Researcher: The target is a PAAR domain-containing protein from a Verrucomicrobiaceae bacterium.

Target sequence: MPSFKITRVGDNLSHGAVVITGESIRKVEGKKVARRGDLISCPLHGVQPIISTISTPVKTTGPQTSHIASTAACGAILITGSDLTKLDK

Starting minibinder: SNHMSEEERRMAVNKMLVKIFLKYVAPDDDDANVHEAAPILQEIFEAIIAGDRKGAERALERRAKRVKNPKDREEMVAEYKKVIDKFIPQ

Co-folded model of the target and the binder:
Amino acid sequence: MPSFKITRVGDNLSHGAVVITGESIRKVEGKKVARRGDLISCPLHGVQPIISTISTPVKTTGPQTSHIASTAACGAILITGSDLTKLDK
Amino acid sequence: SNHMSEEERRMAVNKMLVKIFLKYVAPDDDDANVHEAAPILQEIFEAIIAGDRKGAERALERRAKRVKNPKDREEMVAEYKKVIDKFIPQ
Repeated sequence: MPSFKITRVGDNLSHGAVVITGESIRKVEGKKVARRGDLISCPLHGVQPIISTISTPVKTTGPQTSHIASTAACGAILITGSDLTKLDK
Repeated sequence: SNHMSEEERRMAVNKMLVKIFLKYVAPDDDDANVHEAAPILQEIFEAIIAGDRKGAERALERRAKRVKNPKDREEMVAEYKKVIDKFIPQ
């Protein structure tokens, strides 16, 4: 099944949406890493937050890194990500 | 071919606007700047889709006021205007 590629600013979602925000500190391939709570621009539904990831860290207080299959509030699903950097299973 | 469905038009406009947004937000790397610019991006998008040139230009003017470097501001405004002109002809 597909790997959990991390996603960054500029990555694509279904609906034709694109990630537009990410964390300031960590970049992958020169692009800010996106997290739960970061914003995407959806041509159908406007600017929407990433609300769901499949990664659930135990006893964490920070926003989770988004990855392929993460979902925005409008239902758009992240479909591209880093080929080189992936979340641990 | 030059024919676009409504959905294809929305996706093309969104892609072009997001490219400009990312080019001129990233140098500041300031969360406050990004949070303020993202709703303006949405306003410009909706105005273009609606064919509302004056609405798009007013939103662009508000975005431009937040860009400190005058060369970047001028370049950014020109890039957004090209998208406005492409999708709201005449």

Modeller: All structures here, and all verdicts on whether binding rises, falls or holds, are computed rather than measured.

Researcher: If P39F goes into the binder's second helix, is the complex more or less stable?

Modeller: Much more stable, by prediction. The proline has no lasting contact with the target, whereas phenylalanine lies against target L39 and V47. Its ring probably covers a hydrophobic patch that proline leaves open. This candidate becomes the incumbent.

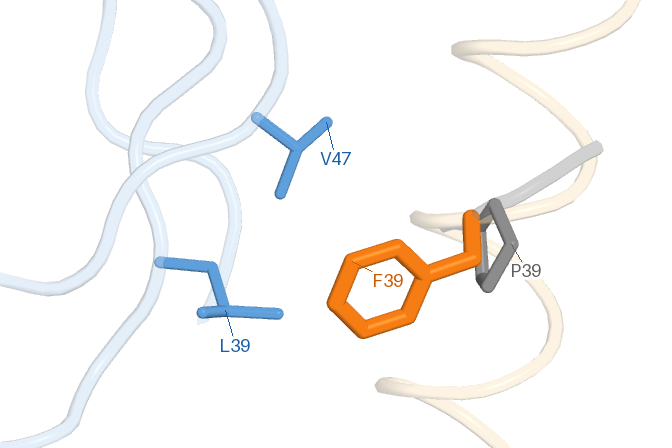
P39F beside target L39 and V47, with the old side chain gray, the new one orange and target residues blue. The close-ups each come from a single predicted structure, whose polar contacts are dashed; the discussion ignores those that don't recur across predictions.

Researcher: Is R10I/F39V/Q42N a stronger or weaker binder than the incumbent?

Modeller: Far weaker, the prediction says. Binder R10 and Q42 normally hydrogen-bond to the backbones of target P43 and V47, respectively, while F39 covers the hydrophobic patch. All three side chains shrink, which may remove too much support, but the candidate cannot be placed reliably enough to tell.

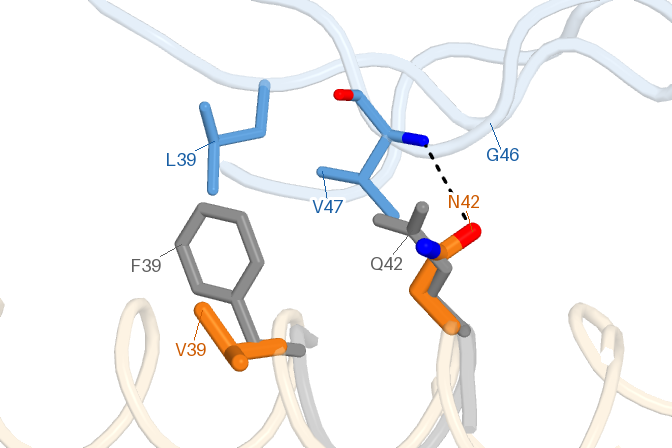
Q42N and F39V with target L39, G46 and V47.

Researcher: What is your estimate for L22M/D31K/V34Y?

Modeller: It likely impairs binding severely. Binder residue 22 trades target I20 for G10 while keeping V9, and Y34 still meets target T21. Reversing the charge at binder 31 breaks a salt bridge to target R35, and F39 loses target L39. Any of these could contribute.

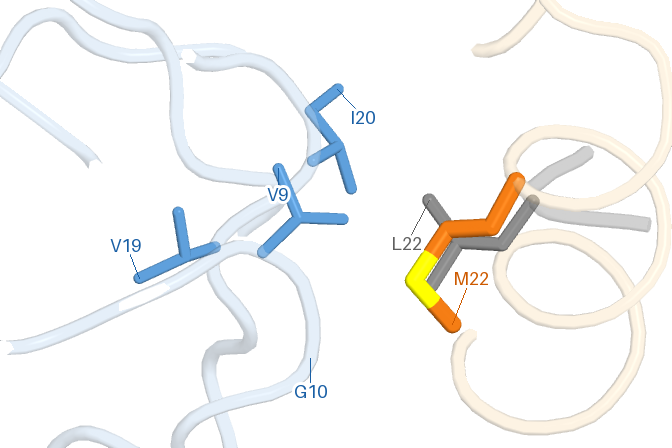
L22M with target V9, G10, V19 and I20.

Researcher: Is L17M expected to increase affinity?

Modeller: No change is expected. Neither leucine nor methionine at this spot in the binder's first helix steadily touches the target, so the exchange probably goes unnoticed. The incumbent stays.

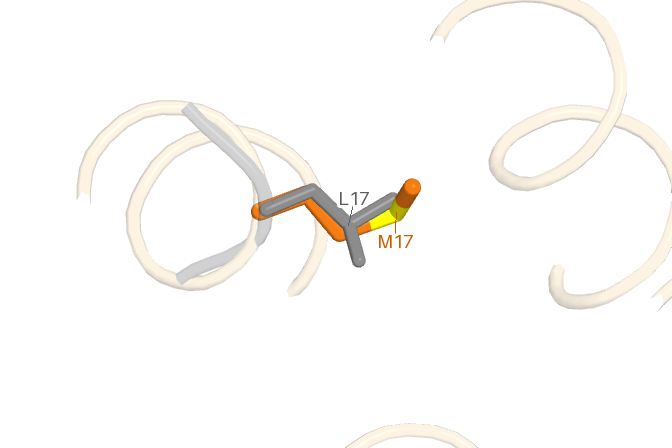
L17M, with no target residue near enough to draw.

Researcher: Would L41Y/Q42L be worth keeping?

Modeller: No, predicted binding declines sharply. Binder L41 only grazes target I20 and S41, and Q42 rests on target G46 and V47. Tyrosine adds bulk and leucine removes a polar group, but with no trustworthy model of this complex, the cause stays open.

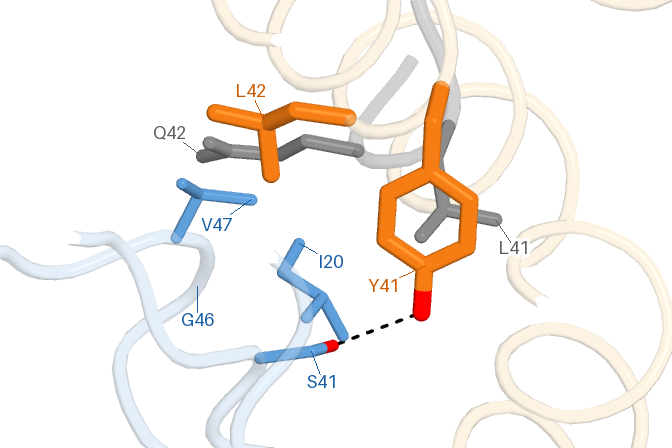
Q42L and L41Y with target I20, S41, G46 and V47.

Researcher: How stable is the complex with V18E/P27E/F45W?

Modeller: About equally stable in the prediction. Binder E18 keeps target V18 but swaps I20 for a hydrogen bond to S41. Binder E27 replaces a backbone bond to target K32 with a salt bridge to K27, and W45 shifts from target P43 to G46. Other contacts form, but binder R10 lets go of target P43. Gains and losses seem to cancel, and the incumbent stays.

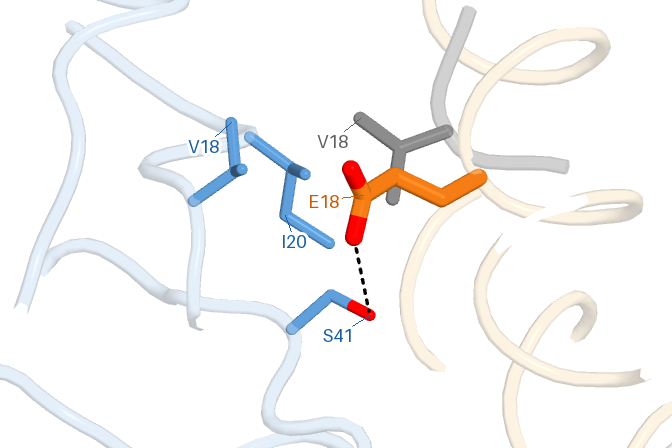
V18E with target V18, I20 and S41.

Researcher: Is V34L/Q42E stronger or weaker?

Modeller: Neither; it is predicted to bind equivalently, so the incumbent remains. Binder L34 merely brushes target T21, which valine sits against. Binder E42 stays on target G46 and V47 without glutamine's hydrogen bond, suggesting that bond is dispensable.

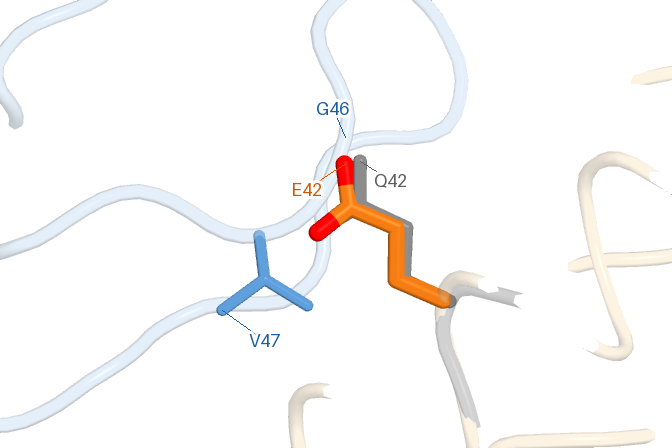
Q42E with target G46 and V47.

Researcher: Does R10H/L22S improve, impair or maintain binding?

Modeller: It likely impairs it greatly, and the binder's position becomes uncertain. Histidine lacks the reach of binder R10 toward target P43, and small, polar serine is a poor substitute for L22 against target V9 and I20. Either could be responsible.

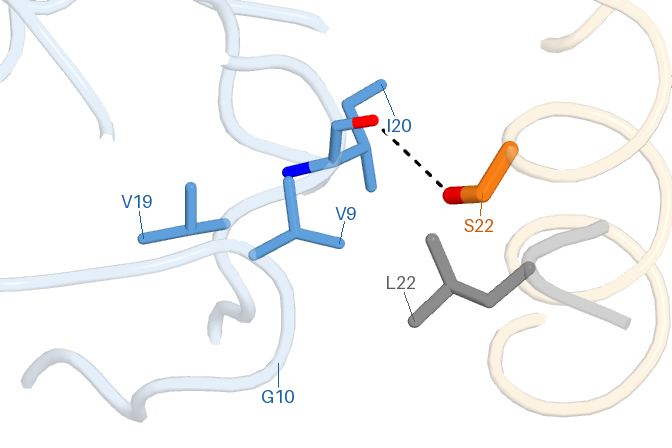
L22S with target V9, G10, V19 and I20.

Researcher: Should affinity rise with H35L/F45Y?

Modeller: No; a large decrease is expected. In the incumbent, binder H35 leans on target L39, and F45 on target P43. One substitution removes a polar ring and the other adds a hydroxyl beside a nonpolar contact, but no dependable arrangement emerges to show which matters.

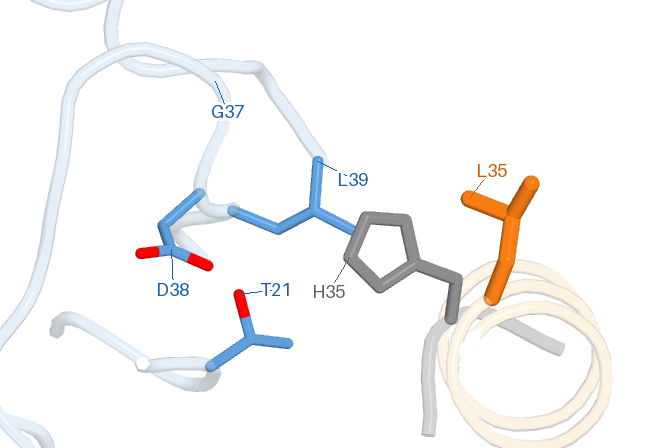
H35L with target T21, G37, D38 and L39.

Researcher: Is R10Y/M11F one to adopt?

Modeller: No, computed binding drops steeply. Binder R10 and M11 both fit against target P43. Rigid rings may follow that loop less well than flexible chains, though this is conjecture, since the candidate's placement is unreliable.

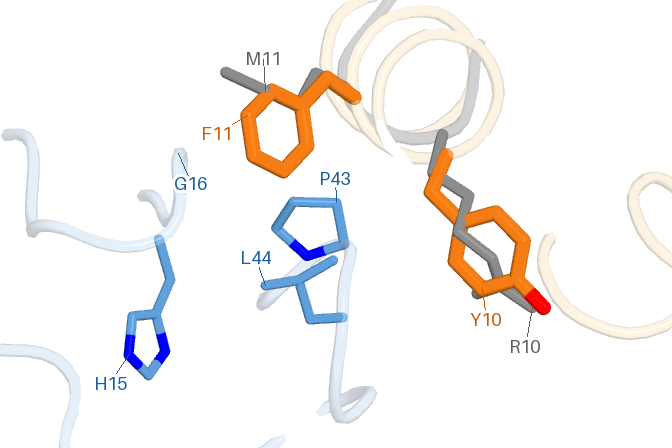
M11F and R10Y with target H15, G16, P43 and L44.

Researcher: Does L41D make the complex more or less stable?

Modeller: Predicted stability is about the same. Binder L41 hardly reaches target I20 and S41, and aspartate makes no persistent contact, so there is apparently little to lose. The incumbent holds.

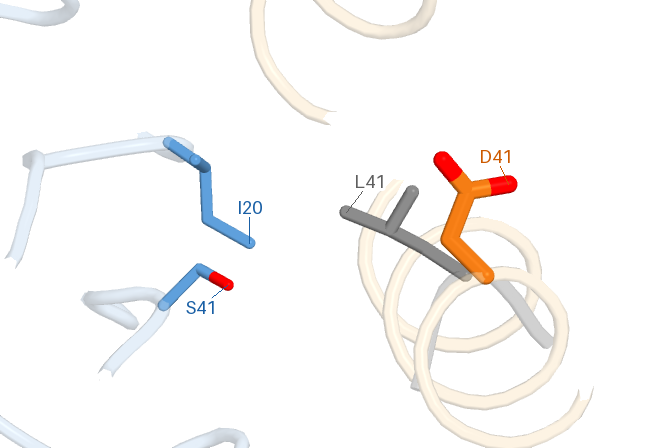
L41D with target I20 and S41.

Researcher: Which describes L17M/L41K/K54A, stronger or weaker?

Modeller: A stronger binder, by prediction. Binder K41 hydrogen-bonds to target S41, which leucine cannot do, while Q42 loses its bond to target V47. Binder positions 17 and 54 stay clear of the target. Lysine's long polar chain is a plausible cause, and L17M alone is neutral, but K54A could contribute indirectly. All three carry forward in the new incumbent.

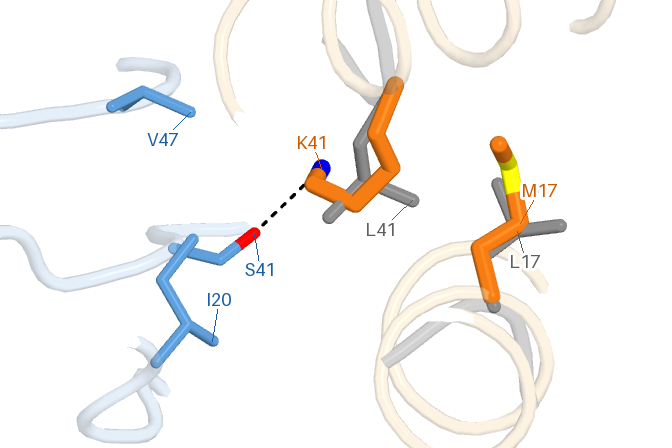
L41K and L17M with target I20, S41 and V47.

Researcher: What do you estimate for D28S/R63L?

Modeller: It likely improves binding. Binder D28 has no steady partner, but S28 bonds through its backbone to target K32. Binder A26 and D29 gain backbone bonds to target K32 and S24, although D31 loses its salt bridge to target R35 and L22 moves from target V9 to G10. Binder 63, in the third helix, makes no lasting contact either way. The binder's loop seems to settle closer, though neither substitution is tested alone. This is now the incumbent.

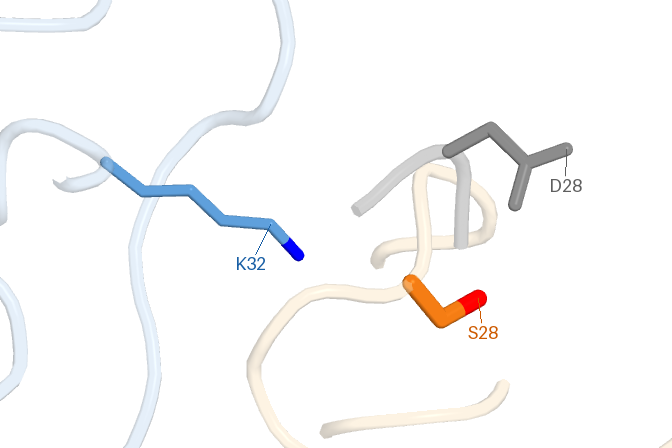
D28S near target K32, with the old binder laid onto the new pose.

Researcher: Is F39M/Q42Y expected to raise affinity?

Modeller: No; a decrease is expected. Binder M39 keeps target V47 but loses L39, while Y42 touches target G46 and V47 as glutamine does. Thinner coverage of the hydrophobic patch is a reasonable explanation, though tyrosine may share the blame.

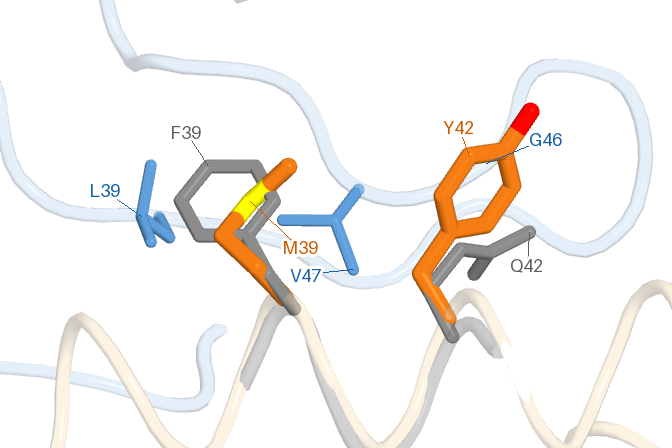
Q42Y and F39M with target L39, G46 and V47.

Researcher: Would V18L/D31N/V34T be worth keeping?

Modeller: No, modelled binding declines heavily. Binder D31 now hydrogen-bonds to target S24 and forms a salt bridge with K32; neutral asparagine retains only a contact with target E23. Binder L18 loses target I20, and T34 scarcely meets target T21. Polar and nonpolar contacts erode together, so no single substitution explains it.

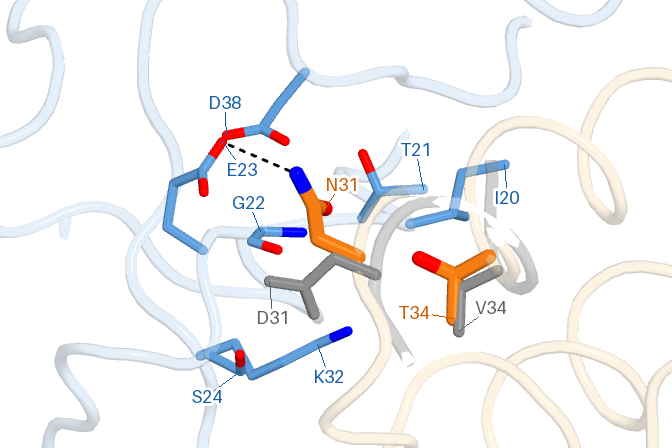
D31N and V34T with target I20, T21, G22, E23, S24, K32 and D38.

Researcher: With A38R/F39M, is the complex more or less stable?

Modeller: Far less stable, as predicted, with no convincing bound arrangement. Binder A38 sits just short of target I20, T21, L39 and V47, a mostly nonpolar nook that probably suits a large, charged arginine poorly. The F39 ring disappears too.

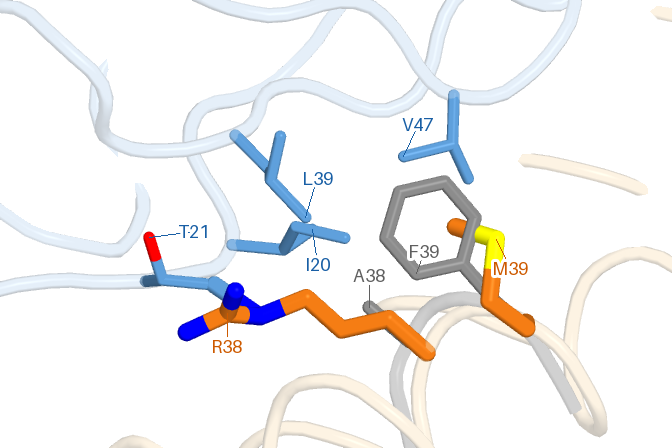
A38R and F39M with target I20, T21, L39 and V47.

Researcher: Is D29V/A38L the stronger or the weaker binder?

Modeller: Much weaker in the prediction. Binder L38 does reach target I20, L39 and V47. However, V29 gives up aspartate's backbone bond to target S24 and salt bridge to K27, and binder A26 and S28 release target K32. The loop may come loose through losing the aspartate, or because leucine wedges the surfaces apart.

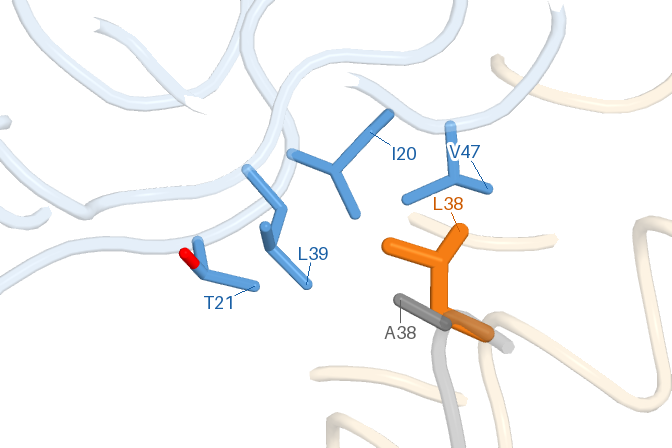
A38L with target I20, T21, L39 and V47.

Researcher: What is the likely effect of A26L/F39L?

Modeller: It likely impairs binding. Binder L26 keeps the backbone bond to target K32 and adds contacts with V9 and K32. But leucine at binder 39 only skims target V47, while binder D29 loses its salt bridge and V34 leaves target T21. The added contacts apparently fail to cover those losses.

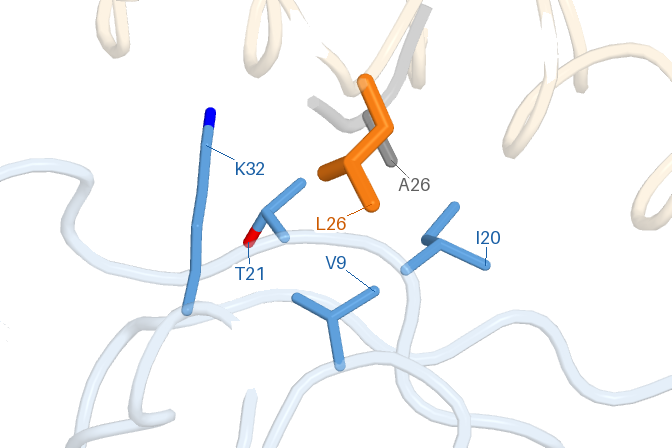
A26L with target V9, I20, T21 and K32.

Researcher: Is an increase in affinity expected from M11L/K41N/Q42D?

Modeller: No change is expected, so the incumbent stands. Binder L11 still meets target P43. Binder N41 loses the hydrogen bond to target S41, while D42 gains one to the target V47 backbone, and contact with target I20 passes from binder V18 to A38. These may offset each other, and the lysine appears replaceable.

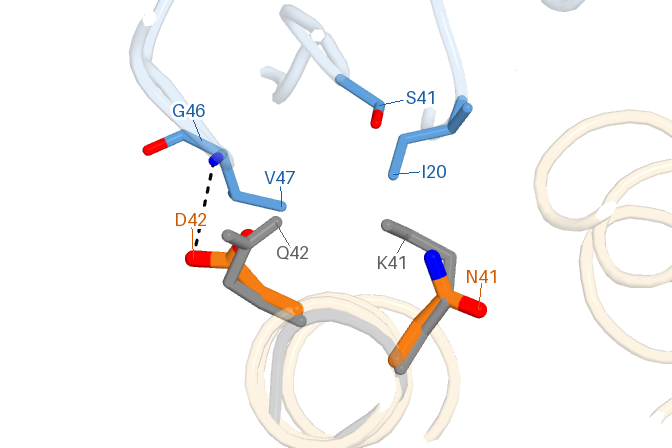
Q42D and K41N with target I20, S41, G46 and V47.

Researcher: Which design is best overall?

Modeller: The one carrying L17M/D28S/P39F/L41K/K54A/R63L. It is predicted to bind far better than the start, with a confidently modelled interface.

Final sequence: SNHMSEEERRMAVNKMMVKIFLKYVAPSDDDANVHEAAFIKQEIFEAIIAGDRAGAERALERLAKRVKNPKDREEMVAEYKKVIDKFIPQ

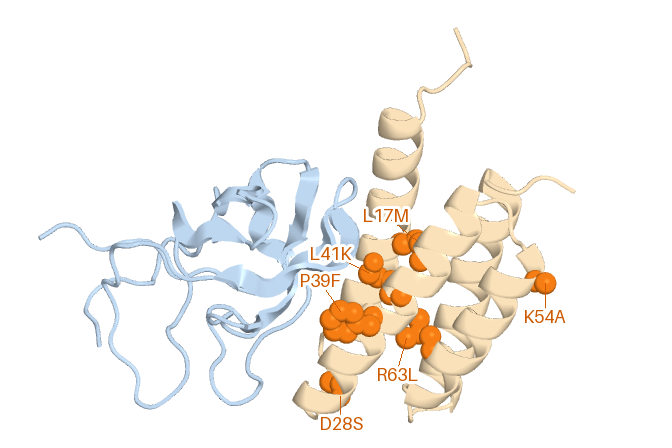
The final complex, with the target pale blue, the binder pale orange and side chains that differ from the start as orange spheres.

Researcher: What does this target want from a binder?

Modeller: The predictions most clearly favor phenylalanine at binder 39, covering target L39 and V47. In the first helix, they favor nonpolar side chains at 18, 21 and 22 around target I20, with R10, M11 and N14 holding the target's S41 to P43 stretch. They also favor a loop whose backbone bonds to target K32 and S24, with binder D29 and D31 pairing with target K27 and K32. Binder V34 and H35 meet target T21, and the histidine also hydrogen-bonds to target D38.

Binder 41 and 42 tolerate several polar side chains, with K41 able to reach target S41. The predictions argue against replacing R10, shrinking F39, enlarging A38 or removing the acidic charges at 29 and 31, although each of those warnings rests on substitutions made in combination.